The target is dermatopontin from Aplysia californica.

Target sequence: MLRLAFLAVCIFGLAKAYYQNDWDRPHHFQCPKGQYVTSVHSIHDNGKEDRRWELKCGGEWVTENCVWSTHANSWDSQLYFLCPNNMVVTGMDSYHNNHKEDRLFKFRCCGIGGIGKFPRNCRMTDWVNYWDGPMNFQLSKGKVITGAYSVHDNHKEDRRWRFQVCEI

Starting binder sequence: GIEELIRQLKQVRSSEELQAVMREAHKVMSGGNLDLARAALKEAIAALDLSPSEKRRHEVKLDAVLEVELEERQRRARRRGGRRQ

Co-folded model of the target and the binder:
Amino acid sequence: MLRLAFLAVCIFGLAKAYYQNDWDRPHHFQCPKGQYVTSVHSIHDNGKEDRRWELKCGGEWVTENCVWSTHANSWDSQLYFLCPNNMVVTGMDSYHNNHKEDRLFKFRCCGIGGIGKFPRNCRMTDWVNYWDGPMNFQLSKGKVITGAYSVHDNHKEDRRWRFQVCEI
Amino acid sequence: GIEELIRQLKQVRSSEELQAVMREAHKVMSGGNLDLARAALKEAIAALDLSPSEKRRHEVKLDAVLEVELEERQRRARRRGGRRQ
């Protein structure tokens, strides 16, 4: 019993230590120079009606030609976003509204350099989370995120997500 | 309705404007003809001054958006149908 309780505390502690925002607080994240987003992790809390986020980065070939988007959604609306040109997602920004129990999102997109490196064979993922459920989305080597799609449900006060993923 | 979406899409002149219309499309697509919506969206994408690969990326997302609307219609139909379904 004590050993199981210790393990449970360690697991919860690790999850809390990884997330980049507190409940109801802004999230702002961008990858280190030269890197793009390689995984997206998120948890939901029914009491907060909000999500905490952790994005991880890797890869190479990302250039310094970067832009932050305008808002990719309105409150309670669908999120529909595509990086311009041959750019890839290298960051994310959002803020929460307690009355809407939703977030407005922006994405950072950067160019890809390197000979023969450009997004191709792009596809939309399936839903990467269930309502109120965790997201643990990991890209395979050589794949990038180039866009996102998300729907909000007013009863769940949460979003389900799909990403546009391309090879490079 | 679908007529409203078509009117909005005729005014689209850029990828950013298309994305803005699509963020609100669910509000005007309810109950309408999805084949007409698909045709109007493809026409709007084709008219943009974008590379073929960027147009293809928009088309990939278009299918995802329409899939979600179809699923939502099926969910609403099951609720209205009650035990008969």

All structures and binding effects described here are predicted by computation, and none has been measured.

What does A64V do in the binder's fourth helix?

Prediction: The variant ranks better than the starting design. Ala64 touches the target's Met124, while valine also reaches Tyr149 and Arg162, and binder Glu54 gains contact with target Asn85. The extra methyl groups probably fill space that alanine leaves open. A64V is carried forward.

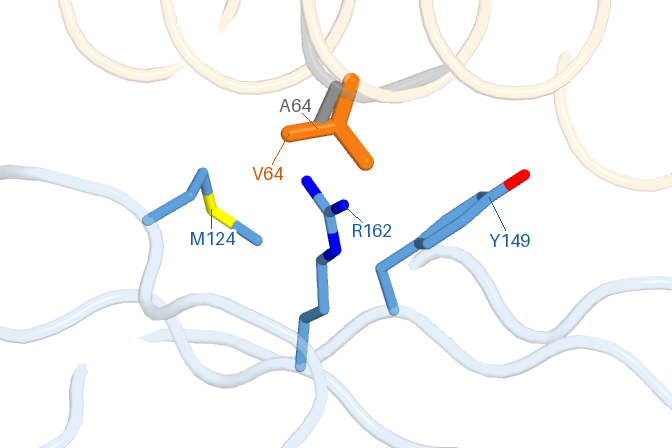
A64V beside Met124, Tyr149 and Arg162, with the old side chain gray, the new one orange and target residues blue. Only one of the repeated predictions is pictured each time, with dashes for its possible hydrogen bonds; the description keeps to bonds found in a majority of the models.

How does R57I, in the same helix, compare with the running best?

Prediction: It is a poorer predicted binder. Arg57 hydrogen-bonds to the target backbone at Cys83 and Asn85, and through its own backbone to Gln164. Isoleucine rests against target Leu82, Cys122 and Gln164 without those bonds. A branched, wholly nonpolar side chain may suit this partly polar site badly, and Arg57 stays.

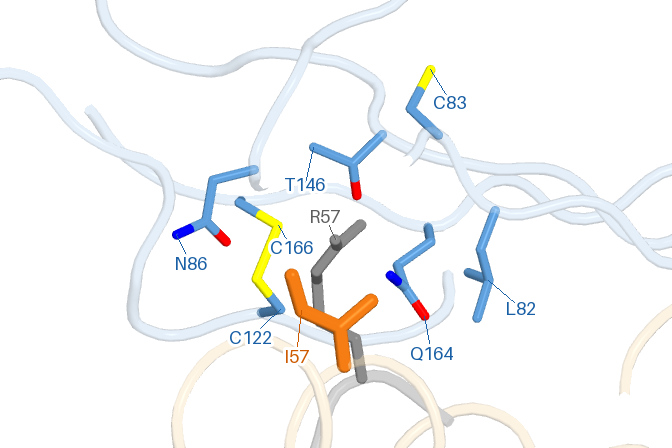
R57I near target Leu82, Cys83, Cys122 and Gln164.

What happens with E54L, about a turn earlier?

Prediction: The ranking hardly moves. Glu54 lies against target Asn85 and hydrogen-bonds to its backbone, whereas leucine only grazes Leu82, Cys83 and Asn85. That bond therefore seems to contribute little. The running best keeps Glu54.

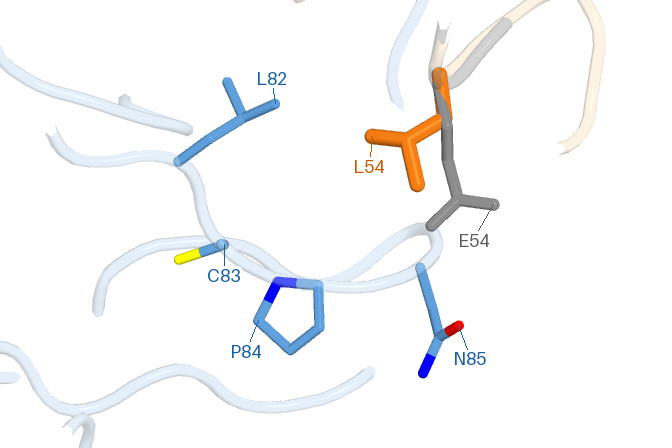
E54L alongside target Leu82, Cys83, Pro84 and Asn85.

In the binder's second helix, what is the effect of Q19T?

Prediction: This variant is far inferior by the score. Gln19 lies along the target strand at Tyr80, Phe81 and Leu82 and hydrogen-bonds to the Leu82 backbone. With threonine, the binder cannot be placed reliably on the target. Threonine is polar too, but may be too short to reach that backbone. Gln19 remains.

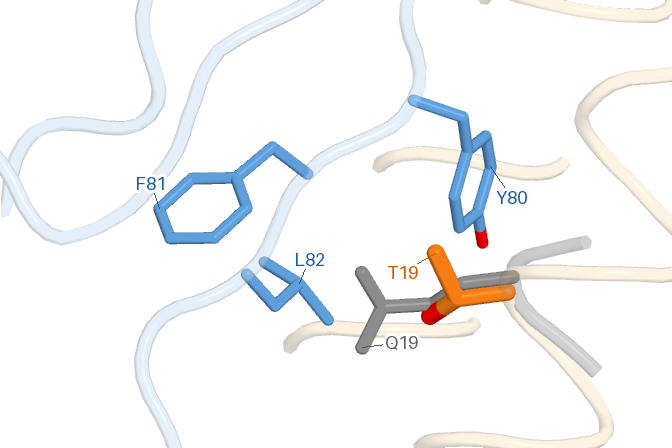
Q19T next to target Tyr80, Phe81 and Leu82.

What comes of pairing L41M in the third helix with R73Q in the fourth?

Prediction: The pair ranks better. Neither position touches the target consistently, before or after, and binder Glu24 and His26 both lose contact with target Ser77. The contacts do not explain the gain, and neither substitution can be credited alone. Both join A64V in the running best.

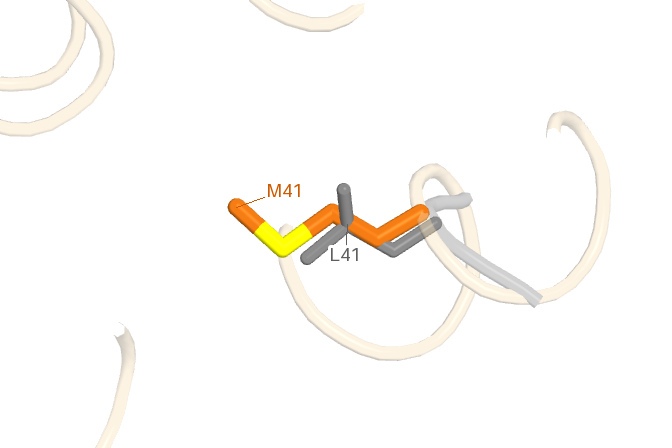
L41M, with no target residue close enough to be drawn.

How does R57N fare?

Prediction: It comes out about level with the running best. Asparagine keeps arginine's contacts with target Leu82, Cys122 and Gln164 but not the hydrogen bonds. Binder Glu54 also loses its side-on contact with target Asn85, and binder Lys61 its bond to the target's Ala148 backbone.

Since asparagine and isoleucine both give up Arg57's bonds, that loss alone is unlikely to explain the isoleucine result. Polarity or shape may matter more, although the two were tested in different backgrounds. Arg57 is retained.

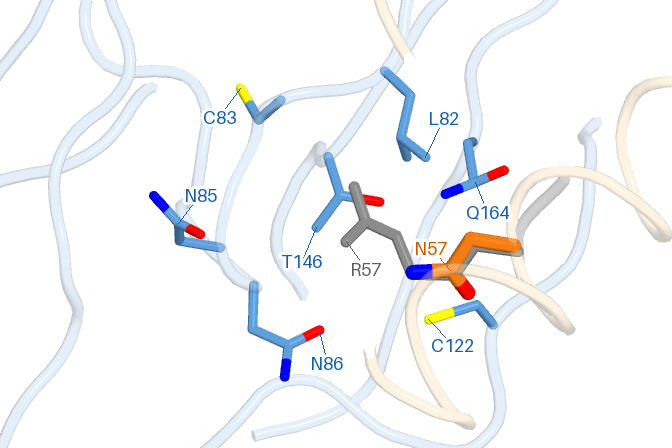
R57N among target Leu82, Cys83, Asn85, Cys122 and Gln164.

What does H26L change in the second helix?

Prediction: The score is much the same. His26 only brushes target Gln78, and leucine settles against it more fully. A nonpolar side chain may have little to gain from this polar loop residue, so closer contact need not mean better predicted binding. His26 stays.

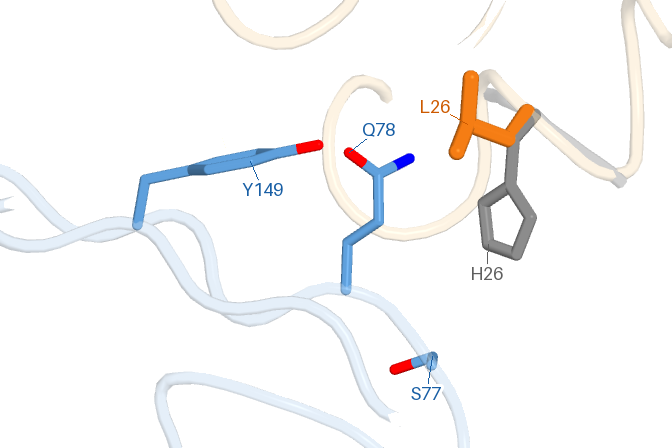
H26L near target Ser77, Gln78 and Tyr149.

How do R23L and H58W perform together?

Prediction: They make a far poorer predicted binder. In the running best, Arg23 hydrogen-bonds to the target backbone at His71, Ala72 and Tyr80, while His58 bonds to Tyr80 and touches Leu82. The variant has no dependable binding arrangement. Leucine cannot supply arginine's hydrogen bonds, and tryptophan may crowd the strand, but either could be responsible. Neither is kept.

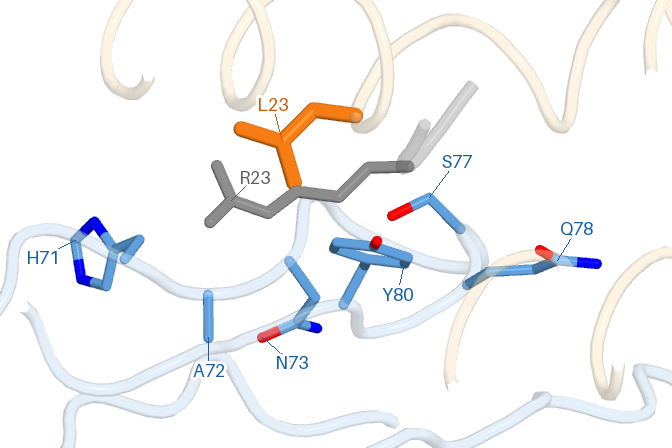
R23L, with the variant laid onto the earlier design's pose, near target His71, Ala72 and Tyr80.

What about Q19H combined with R23F?

Prediction: The combination ranks far worse, and its position on the target is uncertain. Gln19 and Arg23 sit a turn apart, and both bond to the target backbone, at Leu82 and at His71, Ala72 and Tyr80 respectively. Phenylalanine has no side-chain donor, and histidine's ring may not reproduce glutamine's geometry. The effects cannot be separated, and both original residues remain.

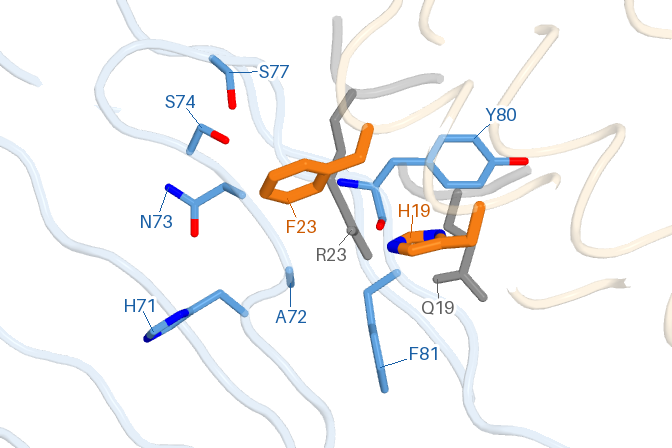
R23F and Q19H, with the variant laid onto the earlier design's pose, beside target His71, Ala72, Tyr80 and Phe81.

Farther along the fourth helix, what does V68L do?

Prediction: Leucine is inferior by the score. Val68 nestles against target Trp127, Tyr149 and Val151, but leucine makes only glancing contact with Gln78, Tyr149 and Val151. Binder Val65 also loses its contact with Tyr149. The longer side chain seems to fit this hydrophobic patch less well, and Val68 is kept.

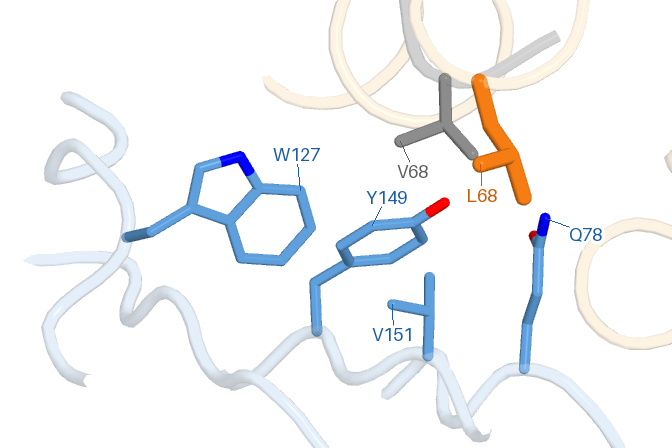
V68L with target Gln78, Trp127, Tyr149 and Val151.

What follows from E24L in the second helix?

Prediction: The variant ranks far worse. Glu24 hydrogen-bonds to target Ser74, while leucine has no lasting target contact. Binder Arg23 loses its contact with target Ala72 and its bond to the Tyr80 backbone. Binder Arg57 gains contact with target Thr146 but loses its bond to Asn85. These scattered changes suggest that Glu24 helps seat the whole binder, and it stays.

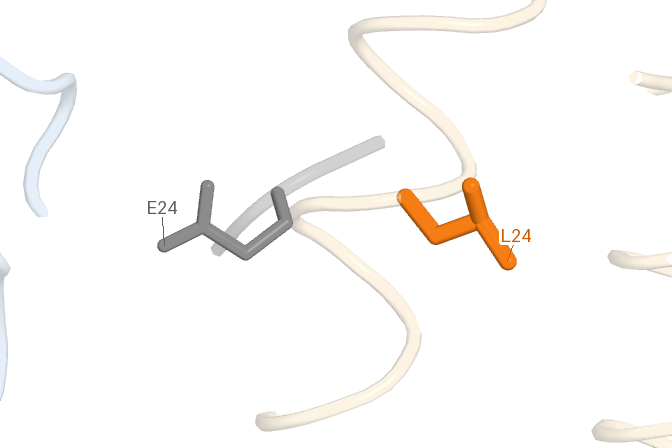
E24L, with the old binder laid onto the new pose and no target residue close enough to be drawn.

How does Q19R compare?

Prediction: Arginine gives a much poorer predicted binder. Gln19's fit along target Tyr80, Phe81 and Leu82 gives way to a complex that cannot be modelled with confidence. Arginine can donate hydrogen bonds, but it is longer and charged, so donating ability alone appears insufficient. The substitution is dropped.

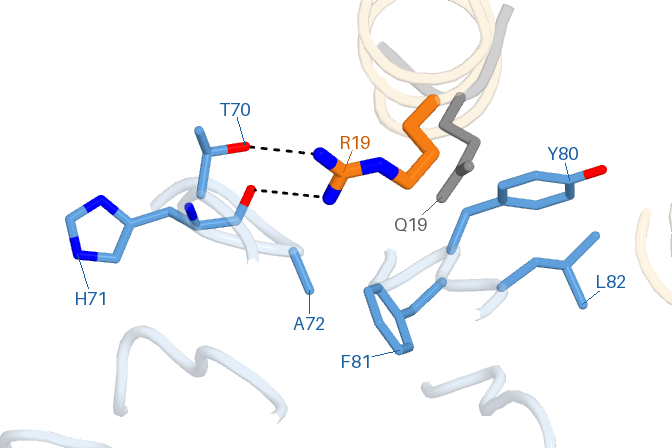
Q19R near target Thr70, His71, Ala72, Tyr80, Phe81 and Leu82.

What is the result of V68I?

Prediction: It ranks worse than the running best. Isoleucine retains valine's contact with target Trp127 but loses Tyr149 and Val151. Both isoleucine and leucine add a carbon and both do worse, which suggests a site sized for valine. Val68 remains.

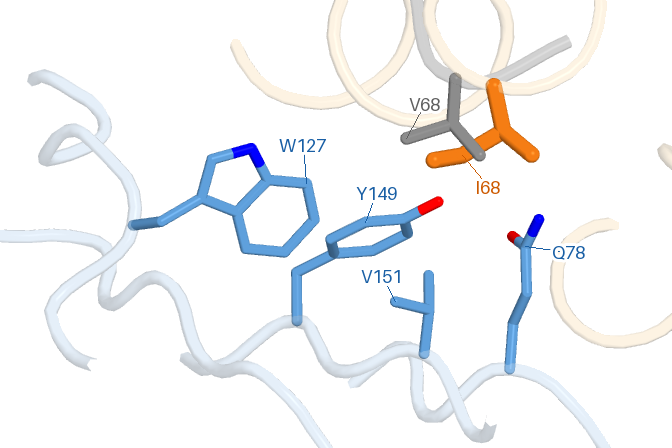
V68I beside target Trp127, Tyr149 and Val151.

What does Q19P do?

Prediction: Proline is far inferior by the score, and no trustworthy placement of the binder emerges. It cannot make Gln19's hydrogen bond to the target's Leu82 backbone, and it may also distort the helix. Taken with the other substitutions here, this points to a need for glutamine's particular reach and neutral amide. Gln19 is retained.

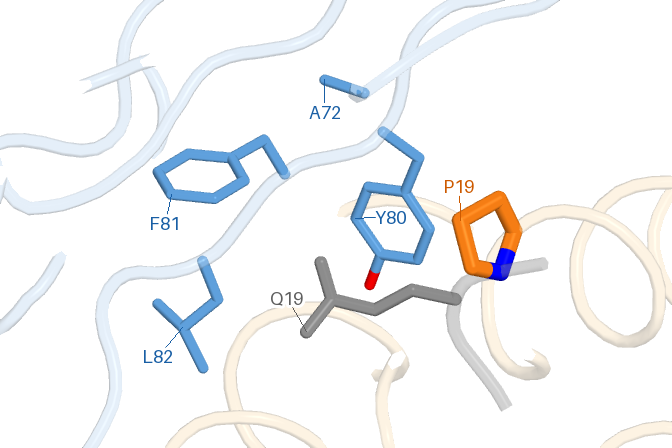
Q19P near target Ala72, Tyr80, Phe81 and Leu82.

Back in the fourth helix, how does K61L fare?

Prediction: The variant is a far better predicted binder. Lys61 lies among target Tyr80, Leu82 and Met124 and hydrogen-bonds to the Ala148 backbone. Leucine gives up that bond, keeps the nonpolar contacts and adds Tyr149. Burying a charge is costly, and the bond probably does not repay that cost in such hydrophobic surroundings. K61L enters the running best.

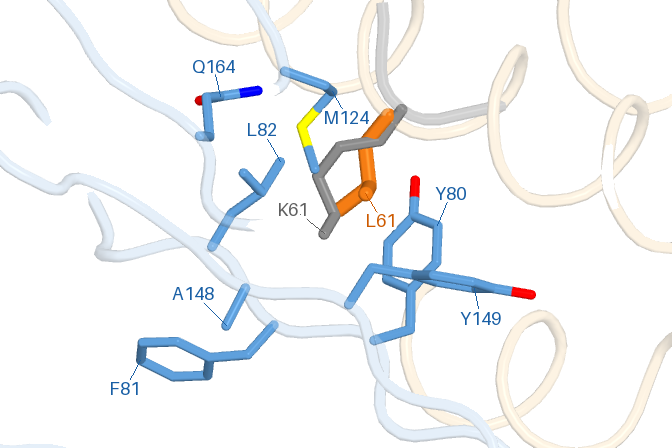
K61L among target Tyr80, Leu82, Met124, Ala148 and Tyr149.

What happens when E16R in the second helix accompanies L61A?

Prediction: The pair ranks about the same as the running best. Glu16 hydrogen-bonds to target Thr70, which arginine merely skims. Alanine at binder position 61 keeps target Tyr80 and Leu82 but loses Met124 and Tyr149, while binder Arg57 gains bonds to target Gln164 and the Thr146 backbone.

Removing lysine's charge may thus matter more than adding leucine's bulk, though E16R or the new bonds could be masking a cost. Neither substitution is carried forward.

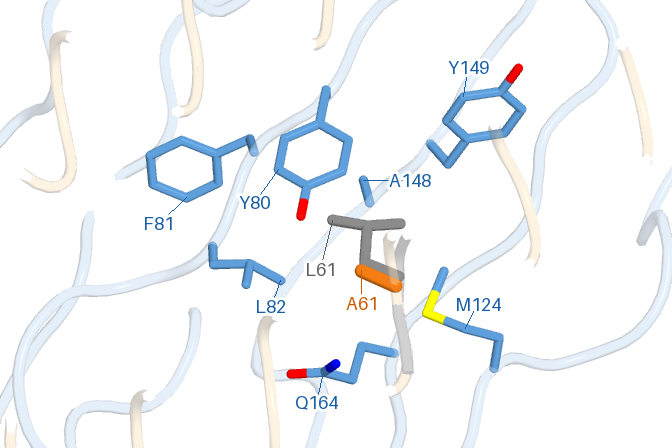
L61A among target Tyr80, Leu82, Met124 and Tyr149.

The best design overall carries L41M, K61L, A64V and R73Q. It ranks far better than the start, and its interface is predicted with confidence.

Final binder sequence: GIEELIRQLKQVRSSEELQAVMREAHKVMSGGNLDLARAAMKEAIAALDLSPSEKRRHEVLLDVVLEVELEEQQRRARRRGGRRQ

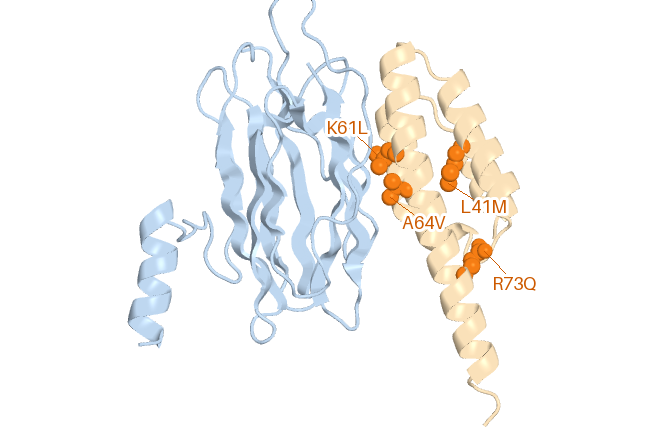
The final complex, with the target pale blue, the binder pale orange and side chains that differ from the start as orange spheres.

For this target, the predictions favor a nonpolar face on the binder's fourth helix, set against target Tyr80, Leu82, Met124, Trp127 and Tyr149. Binder position 61 prefers an uncharged, hydrophobic side chain such as leucine to lysine. Valine is favored over alanine at 64, and over leucine or isoleucine at 68. Binder Val60 and Val65 complete this face and Glu67 forms a salt bridge with target Arg162, though none of these is varied.

On the second helix, the predictions favor keeping polar side chains: Gln19 for the target's Leu82 backbone, Arg23 for the backbone at His71, Ala72 and Tyr80, and Glu24. Glu24 appears important even though it has no steady target contact in the final model. The case for Arg23, like that for His58 on the fourth helix, rests on paired substitutions and is less certain. Binder position 57 accepts arginine or asparagine, and leucine makes little difference at 26 or 54.

The changes to avoid, as modelled, are replacing Gln19, putting leucine at 24 or isoleucine at 57, enlarging Val68, and burying lysine's charge at 61.